# Side-chain swaps in an antibody Fv against thioredoxin

The target is bacterial thioredoxin: MSNAIKVTKSTFENEVLTQAQLTIVKFGAEWCGPCKKLDPIIDEIVKDNGDVKVCYVDIDHDGELAAEYGILSVPSTLFFKQGKVMSSIIGLVPKAKLQTAIDQYK

The starting Fv, numbered sequentially along each chain: VH: EVKLEESGGGLVQPGGSMKLSCVASGITLSDYLVSWVRQSPEKGLEWVAEIRPKKKNYATHYAASVKGRFTISRDDSKSSVYLQMNNLRPEDTGIYYCTTYREYFLGGIYWGQGTSLTVSS VL: DIVLTQSPASLAVSLGQRATISCRASESVTLKVESALNWFQQRPGQPPKLLIYAASQLVSGVPARFSGSGSGTDFSLNIHPMEEDDTAMYFCQQILKSPFTFGGGTKLEIK

Backbone model:
């Protein structure tokens, strides 16, 4: 959770939904081991893709957001463009899978 | 390492009572929903009862076949869940597993080794 | 309660070939894009072991020859190539709604 912008229900529209650029939103929790393993992979993605915004939601603090987007398991990574969910990736995945999704929707 | 260990099974006559225990280690059990699931050759895996975590007010639910006879309870300070079984019937015979689930953690479903219950004259 | 129907009940597959097991739910177990559908393997005398969660997510340490697919009400477990060690009972489970229910099981063995 190092280089991602923390978002909450109250900031979500401004940080995610009004953004024209590809915005990646990771849903996670502090107790989630796979989420912690995904964090350094997300940091590499941020470093390598300067035109992509990356946000994170803590499902323990924003369960309403998790319910709104149908999140059943953490980590879940949603890809937003122009306020719409374009794709989602469930669980811990290699950097290449995230990069492929970025390349498809940027 | 997450470990669930059931105990308390054995041989009991119809109409008798038995109490099963499940002790968890490697997780904070108070965050988990806990279920008892039984298995028999005739019926396969059969959900029996569940007890929800503290944040869901310890709500309990039972299969119709055991409602009124079985009581699930938990003691989070002992990392334990119990199944009190009364008025036992031959069809309650099987292997009883405790299993845990945490909301938002589908990959974190844990099972114990099971404890055997035989209800027979 | 959500009823899960597995097919076939029994399946014999030659070594190295593909085994496919189906699980059909009486109502959708997919919430938008995520599915709460698990697959378990149970070898004789052992408790069930989680192989796949969220329909397609392989549990760490499970061999890549196992894969899961499907959404909504129709799901499949695929084993390719079939190995001797894969002889077991296989169960699907939904955890979208309590009670978390199971399929009736599929006995898989070497032909």
């Amino acid at each position: 959770m190092s280089n991602a912008i923390k978002v909450t229900k109250s900031t979500f529209e401004n940080e995610v939904l009004t953004q024209a650029q590809l915005t990646i939103v990771k849903f996670g929790a502090e107790w989630c081991g796979p989420c912690k393993k995904l964090d350094p992979i997300i940091d590499e993605i941020v470093k390598d893709n300067g035109d992509v915004k990356v946000c994170y939601v803590d499902i323990d603090h924003d369960g309403e957001l998790a319910a709104e987007y149908g999140i059943l398991s953490v980590p879940s990574t949603l890809f937003f463009k122009q306020g719409k969910v374009m794709s989602s990736i469930i669980g811990l995945v290699p950097k290449a899978k995230l990069q492929t999704a970025i390349d498809q929707y940027k | 390492e997450v470990k669930l260990e059931e105990s308390g099974g054995g041989l009991v006559q119809p109409g008798g009572s038995m109490k099963l225990s499940c002790v968890a280690s490697g997780i904070t059990l108070s965050d988990y929903l806990v279920s008892w699931v039984r298995q028999s050759p005739e019926k396969g895996l059969e959900w029996v009862a569940e007890i929800r975590p503290k944040k869901k007010n310890y709500a309990t639910h039972y299969a119709a076949s055991v409602k009124g006879r079985f009581t699930i309870s938990r003691d989070d300070s002992k990392s334990s869940v119990y199944l009190q079984m009364n008025n036992l019937r031959p069809e309650d015979t099987g292997i009883y597993y405790c299993t845990t689930y945490r909301e938002y953690f589908l990959g974190g479903i844990y099972w114990g080794q099971g404890t055997s219950l035989t209800v027979s004259s | 309660d959500i009823v899960l129907t597995q097919s076939p009940a029994s399946l014999a597959v030659s070594l190295g070939q593909r085994a496919t097991i189906s699980c059909r739910a009486s109502e959708s177990v997919t919430l938008k894009v995520e599915s709460a559908l698990n697959w378990f393997q149970q070898r004789p005398g052992q408790p069930p072991k989680l192989l796949i969660y969220a329909a397609s997510q392989l549990v760490s340490g499970v061999p890549a020859r196992f894969s899961g697919s499907g959404s909504g009400t129709d799901f499949s477990l695929n084993i390719h190539p079939m190995e001797e060690d894969d002889t077991a009972m296989y169960f699907c489970q939904q955890i979208l709604k309590s009670p978390f229910t199971f399929g009736g099981g599929t006995k898989l063995e070497i032909k």

Every structure and outcome here is computed, with each effect based on how a predicted interface is rated rather than on a measurement.

## Around CDR-L2

Swapped into the starting design, light Y53L + Q57P is predicted to impair binding. Light Tyr53, a framework residue, grazes target Ser73, whereas leucine finds no lasting partner. Pro57 still meets target Ile90, as Gln57 does. Light Lys32 and Glu34 also lose hydrogen bonds to the target backbone, so proline's rigidity may disturb the neighboring loop, though either swap could be responsible. The starting design remains the running best.

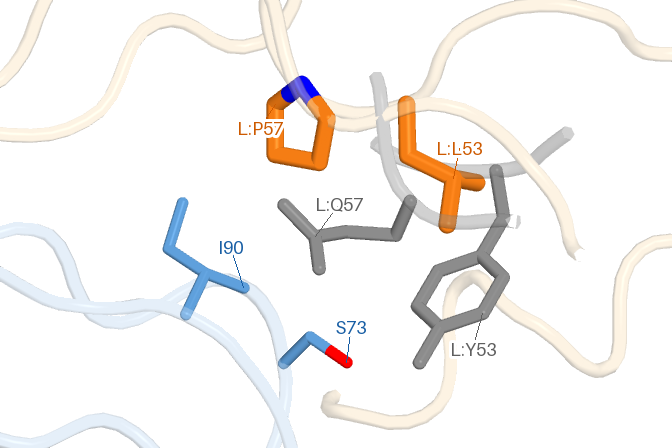
Light Y53L + Q57P beside target Ser73 and Ile90, with old side chains gray, new ones orange and target residues blue. These views use one predicted model apiece and draw its polar contacts as dashes; the text goes by what most predictions agree on, which may be fewer bonds.

## CDR-H3 and CDR-L1

For heavy F105V + light L31I, predicted binding is higher. Heavy Val105 keeps the phenylalanine's contact with target Trp31. At light 31, leucine lies against target Gly70 and Leu72, while isoleucine lies against Tyr69 and Gly70. Light Lys32 and Val33 now reach target Val85, suggesting that CDR-L1 settles differently. I can't divide the credit, and both swaps carry forward.

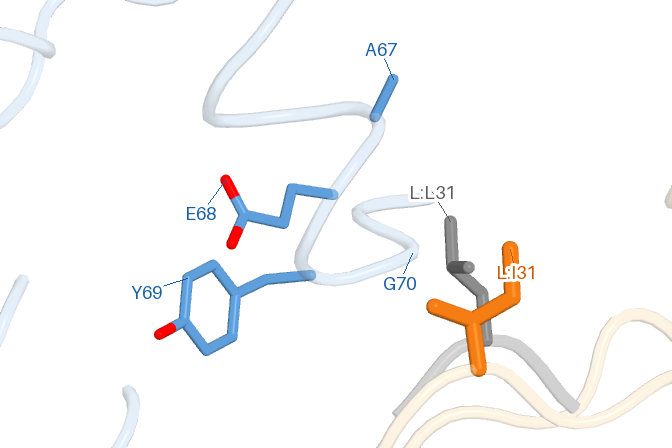
Light L31I near target Tyr69 and Gly70, with the old binder overlaid on the new pose.

I'd call heavy V105F + light E34Q a predicted winner. The restored heavy Phe105 only skims target Leu72 and Ser73, and heavy Arg102 regains contact with Trp31. Like the glutamate, light Gln34 hydrogen-bonds to the target's Leu72 backbone, Ser76 and Ser88. An amide can keep those bonds without the cost of burying a charge next to target Ile90, which is a plausible explanation, although the swap isn't tested alone. This pair becomes the running best.

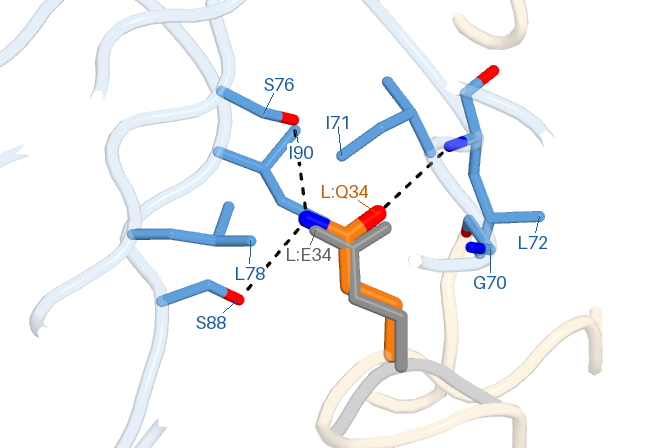
Light E34Q among target Leu72, Ser76, Ser88 and Ile90.

Relative to the running best, heavy Y104F + light F100Y makes the modelled interaction neither stronger nor weaker. Heavy Tyr104 nestles among target Ile59, Ala66, Ile71 and Val74, and its backbone pairs with that of Val74. Phenylalanine keeps that pairing and most of the hydrophobic contact, though it loses Trp31 and the backbone bonds to Leu72 and Ser73. Light 100 stays off the target with either ring. Neither swap is kept.

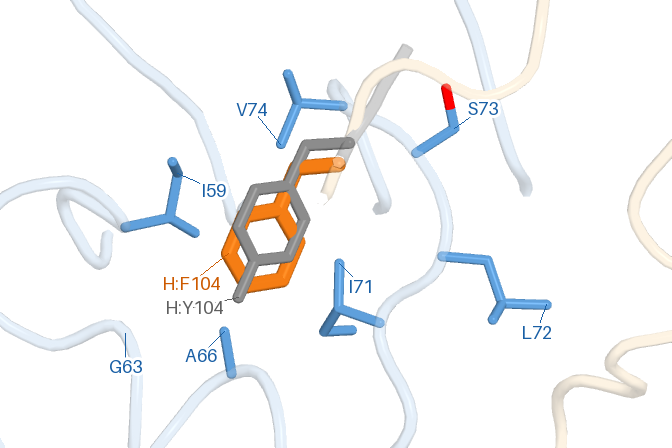
Heavy Y104F with target Ile59, Ala66, Ile71 and Val74.

With heavy Y104F installed alone, the Fv is expected to be an equivalent binder. The ring again sits against target Ile59, Ala66 and Ile71, this time also reaching Gly63, and the backbone bond to Val74 holds. I infer that the tyrosine's hydroxyl adds little and its ring does the work. With nothing gained, Tyr104 stays.

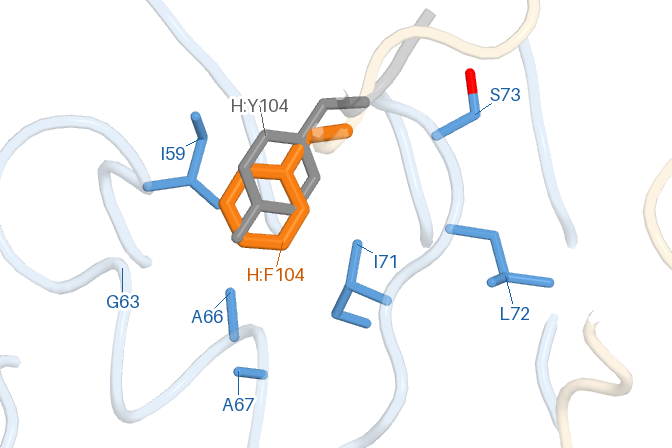
Heavy Y104F near target Ile59, Gly63, Ala66 and Ile71.

Swapped into the running best, light Q34L weakens predicted binding. Leucine finds nonpolar contact with target Gly70, Ile71 and Ile90, but it cannot replace glutamine's hydrogen bonds to the Leu72 backbone, Ser76 and Ser88. The site looks greasy, yet it contains polar groups that apparently need a partner. Light Gln34 is retained.

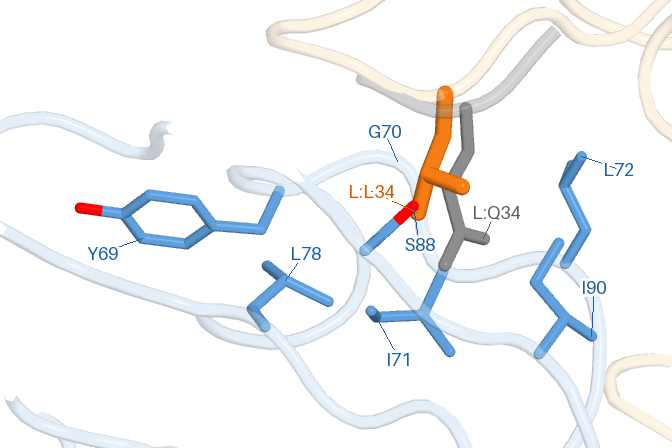
Light Q34L surrounded by target Gly70, Ile71, Leu72, Ser88 and Ile90.

For heavy F105L + light I31F, computed binding is steady. Heavy Leu105 leans on target Trp31 instead of skimming Leu72 and Ser73. Light Phe31 spreads across target Ala67, Gly70 and Leu72 but gives up Tyr69. Next door, light Lys32 trades target Tyr69 and Val85 for hydrogen bonds to the Ala67 and Glu68 backbone. The gains and losses may simply cancel, and the running best is unchanged.

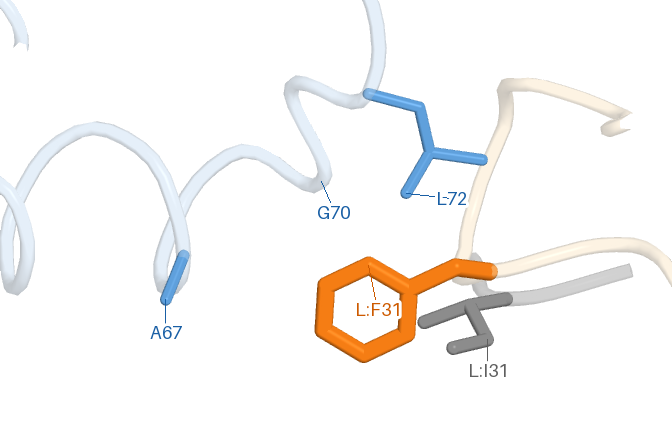
Light I31F near target Ala67, Gly70 and Leu72, with the old binder superimposed on the new pose.

I'd call heavy Y104K a loser for predicted binding, by a wide margin. Where tyrosine fits snugly, lysine only brushes target Ile59, Ile71, Val74 and their neighbors. The backbone hydrogen bonds at this position disappear, and heavy Leu106 lets go of target Ser73. A flexible, charged side chain is probably a poor filler for this hydrophobic hollow, so the mutant is dropped.

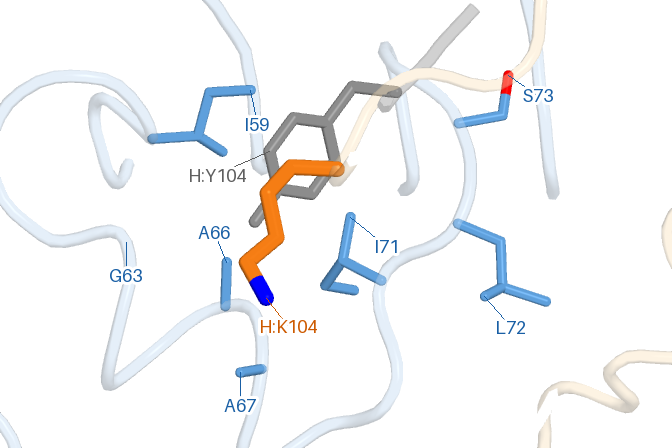
Heavy Y104K with target Ile59, Ala66, Ile71 and Leu72.

## CDR-L3

Relative to the running best, light S98R makes the predicted interaction stronger. Neither serine nor arginine holds a contact with the target, so direct contacts don't explain this one. Elsewhere, heavy Phe105 picks up target Pro34, light Gln34 picks up Ile71 and light Tyr53 settles against Ser73, while heavy Tyr104 leaves Trp31. The effect may be indirect, through loop positioning or overall charge. Light Arg98 joins the running best.

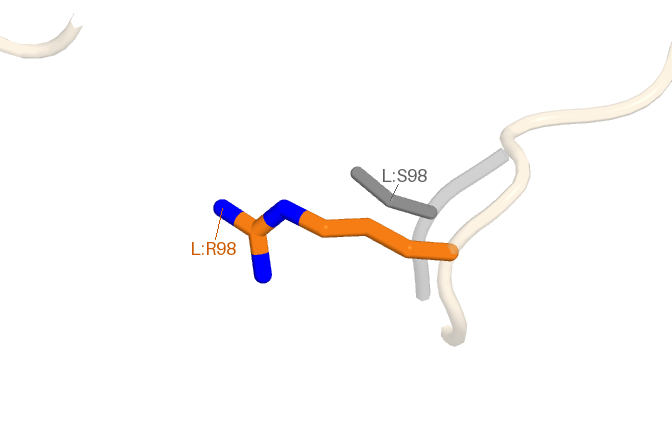
Light S98R, with no target residue close enough to be drawn.

## CDR-H3 and the neighboring light-chain loops

With heavy Y104F + F105L installed, the Fv is modelled as an inferior binder. Phe104 keeps the tyrosine's hydrophobic partners, but Leu105 loses the phenylalanine's hold on target Trp31 and Pro34. Heavy Leu106 and light Tyr53 also come away from target Ser73. Both swaps appeared in neutral mutants before Arg98 arrived, so their effect seems to depend on the surrounding sequence. Neither is adopted.

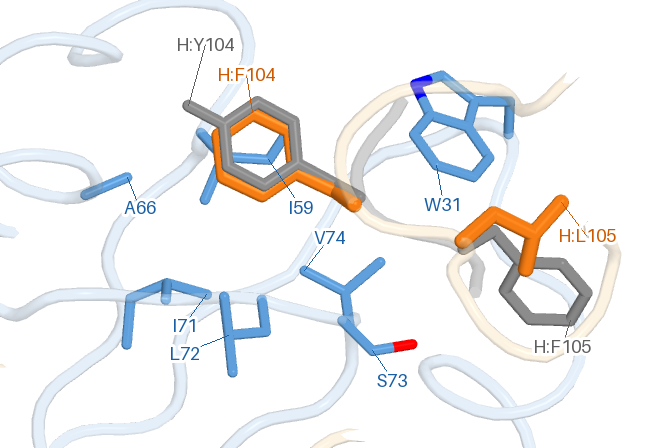
Heavy Y104F + F105L near target Trp31, Ile59, Ile71 and Ser73.

Swapped into the running best, light A54Y sharply impairs predicted binding. Alanine only just reaches target Leu72 and Ile90. Tyrosine presses against both and hydrogen-bonds to the backbone of target Gly70, Leu72 and Ser73, which sounds attractive. However, heavy Tyr104 loses target Ala66, heavy Leu106 loses its bond to Ser73, and light Gln34 loses Ile71. My reading is that the big ring wedges into an occupied space and displaces better interactions. Light Ala54 stays.

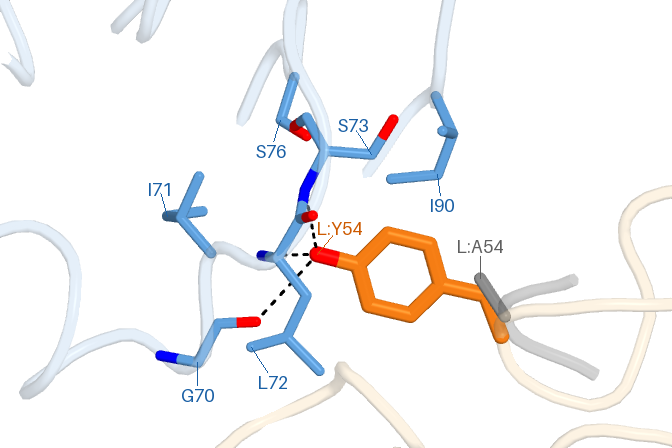
Light A54Y against target Gly70, Leu72, Ser73 and Ile90.

For light V33Y + Q57Y, binding is predicted to be lower. Light Val33 lies along a target strand, touching Val85, Ser87 and Ser88, whereas tyrosine keeps only Val85. Light Tyr57 meets target Ile90 just as glutamine does. The compact valine may fit the strand better, although the swaps aren't separated, and heavy Tyr104 also loses its packing with target Val74. The pair is discarded.

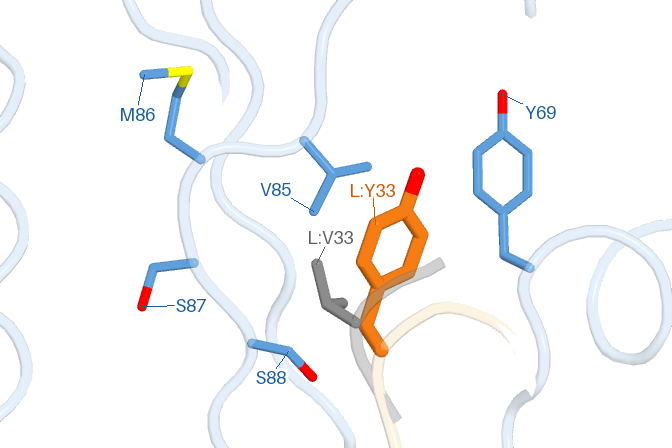
Light V33Y beside target Val85, Ser87 and Ser88.

I'd call heavy L106M + light Y53N a loser in the predictions. Heavy Leu106 rests on target Leu72 and Ser73 and bonds to Ser73 through its backbone, and all of that vanishes with methionine. Light Asn53 replaces tyrosine's packing against Ser73 with a hydrogen bond, evidently too little to compensate. Branched leucine may hold the loop more firmly than flexible methionine, but either swap could contribute. Neither carries forward.

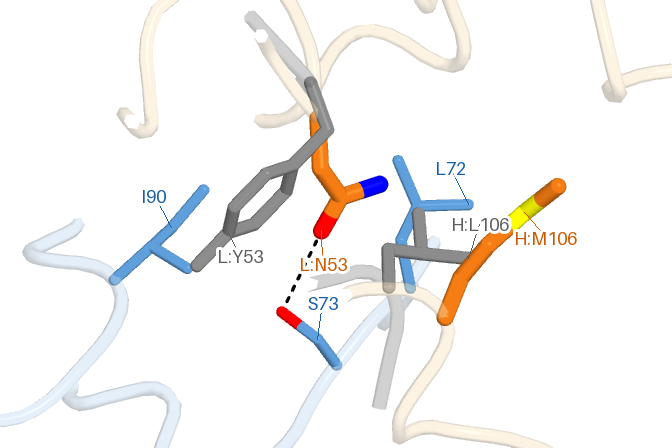
Heavy L106M + light Y53N near target Leu72, Ser73 and Ile90.

Relative to the running best, heavy R102M + Y104S makes the computed interaction much weaker. Met102 preserves arginine's contact with target Trp31. Ser104 keeps the backbone bond to target Val74 but loses the packing with Ile59, Ala66, Ile71 and Val74. Given the lysine result, the missing ring is the likelier cause, and backbone pairing alone seems insufficient. The running best stands.

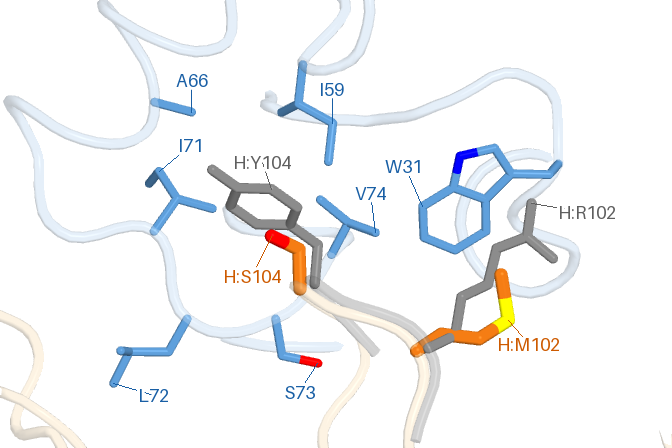
Heavy R102M + Y104S with target Trp31, Ile59, Ala66, Ile71 and Val74.

With light I31L + A54S installed, the Fv is expected to be a poorer binder. Light Leu31 keeps target Gly70 but loses Tyr69, while Ser54, like alanine, makes only glancing contact with Leu72 and Ile90. Light Lys32 slips off target Val85, and light Gln34 loses its bond to Ser88. This roughly mirrors the earlier L31I mutant and hints that isoleucine helps seat CDR-L1, though neither mutant isolates it. Both swaps are left out.

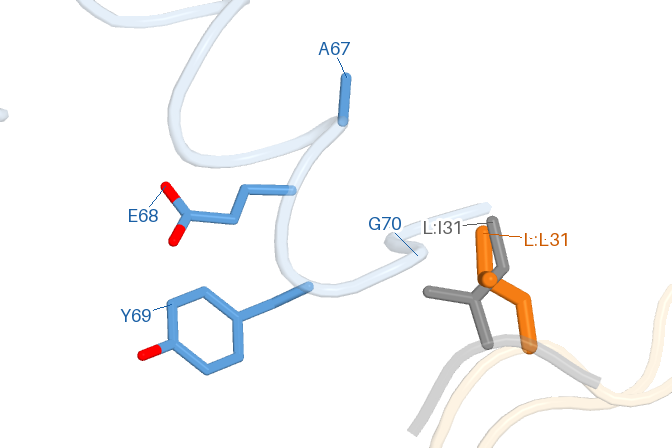
Light I31L near target Ala67, Glu68, Tyr69 and Gly70.

## The whole interface

The best design overall carries light L31I + E34Q + S98R with the original heavy chain. Its interface is confidently modelled, and it is predicted to bind far better than the starting Fv.

Its sequence is: VH: EVKLEESGGGLVQPGGSMKLSCVASGITLSDYLVSWVRQSPEKGLEWVAEIRPKKKNYATHYAASVKGRFTISRDDSKSSVYLQMNNLRPEDTGIYYCTTYREYFLGGIYWGQGTSLTVSS VL: DIVLTQSPASLAVSLGQRATISCRASESVTIKVQSALNWFQQRPGQPPKLLIYAASQLVSGVPARFSGSGSGTDFSLNIHPMEEDDTAMYFCQQILKRPFTFGGGTKLEIK

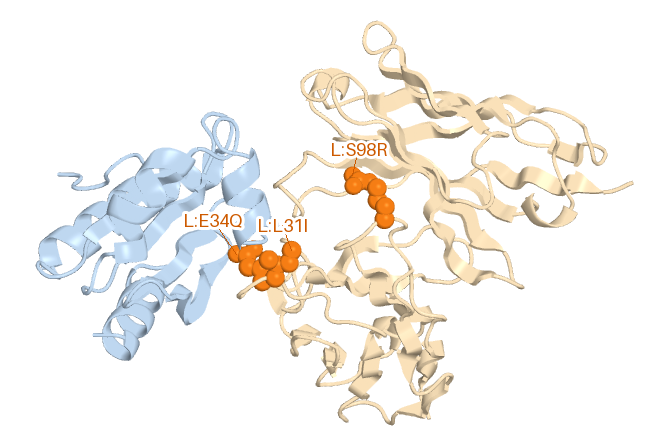
The final complex, with the target pale blue, the binder pale orange and side chains that differ from the start as orange spheres.

The predictions favor a binder that grips the target's Gly70 to Val74 loop with both chains. Heavy 104 wants an aromatic ring, tyrosine or phenylalanine, against target Ile59, Ala66 and Ile71, with its backbone paired to Val74. Light 34 wants a hydrogen-bonding side chain for the target's Leu72 backbone, Ser76 and Ser88, and glutamine is the best-supported choice.

Around those anchors, mostly on evidence from paired swaps, the predictions favor heavy Phe105 at target Trp31 and Pro34, heavy Leu106 and light Tyr53 at Ser73, light Ile31 at Tyr69, and compact light Val33 along the Val85 strand. Arginine is preferred to serine at light 98, for reasons that remain unclear.

They argue against lysine or, probably, a small polar residue at heavy 104, a purely hydrophobic side chain at light 34, and a bulky ring at light 54. Extra contacts appear to be a poor bargain here when they unseat the existing grip on the target loop.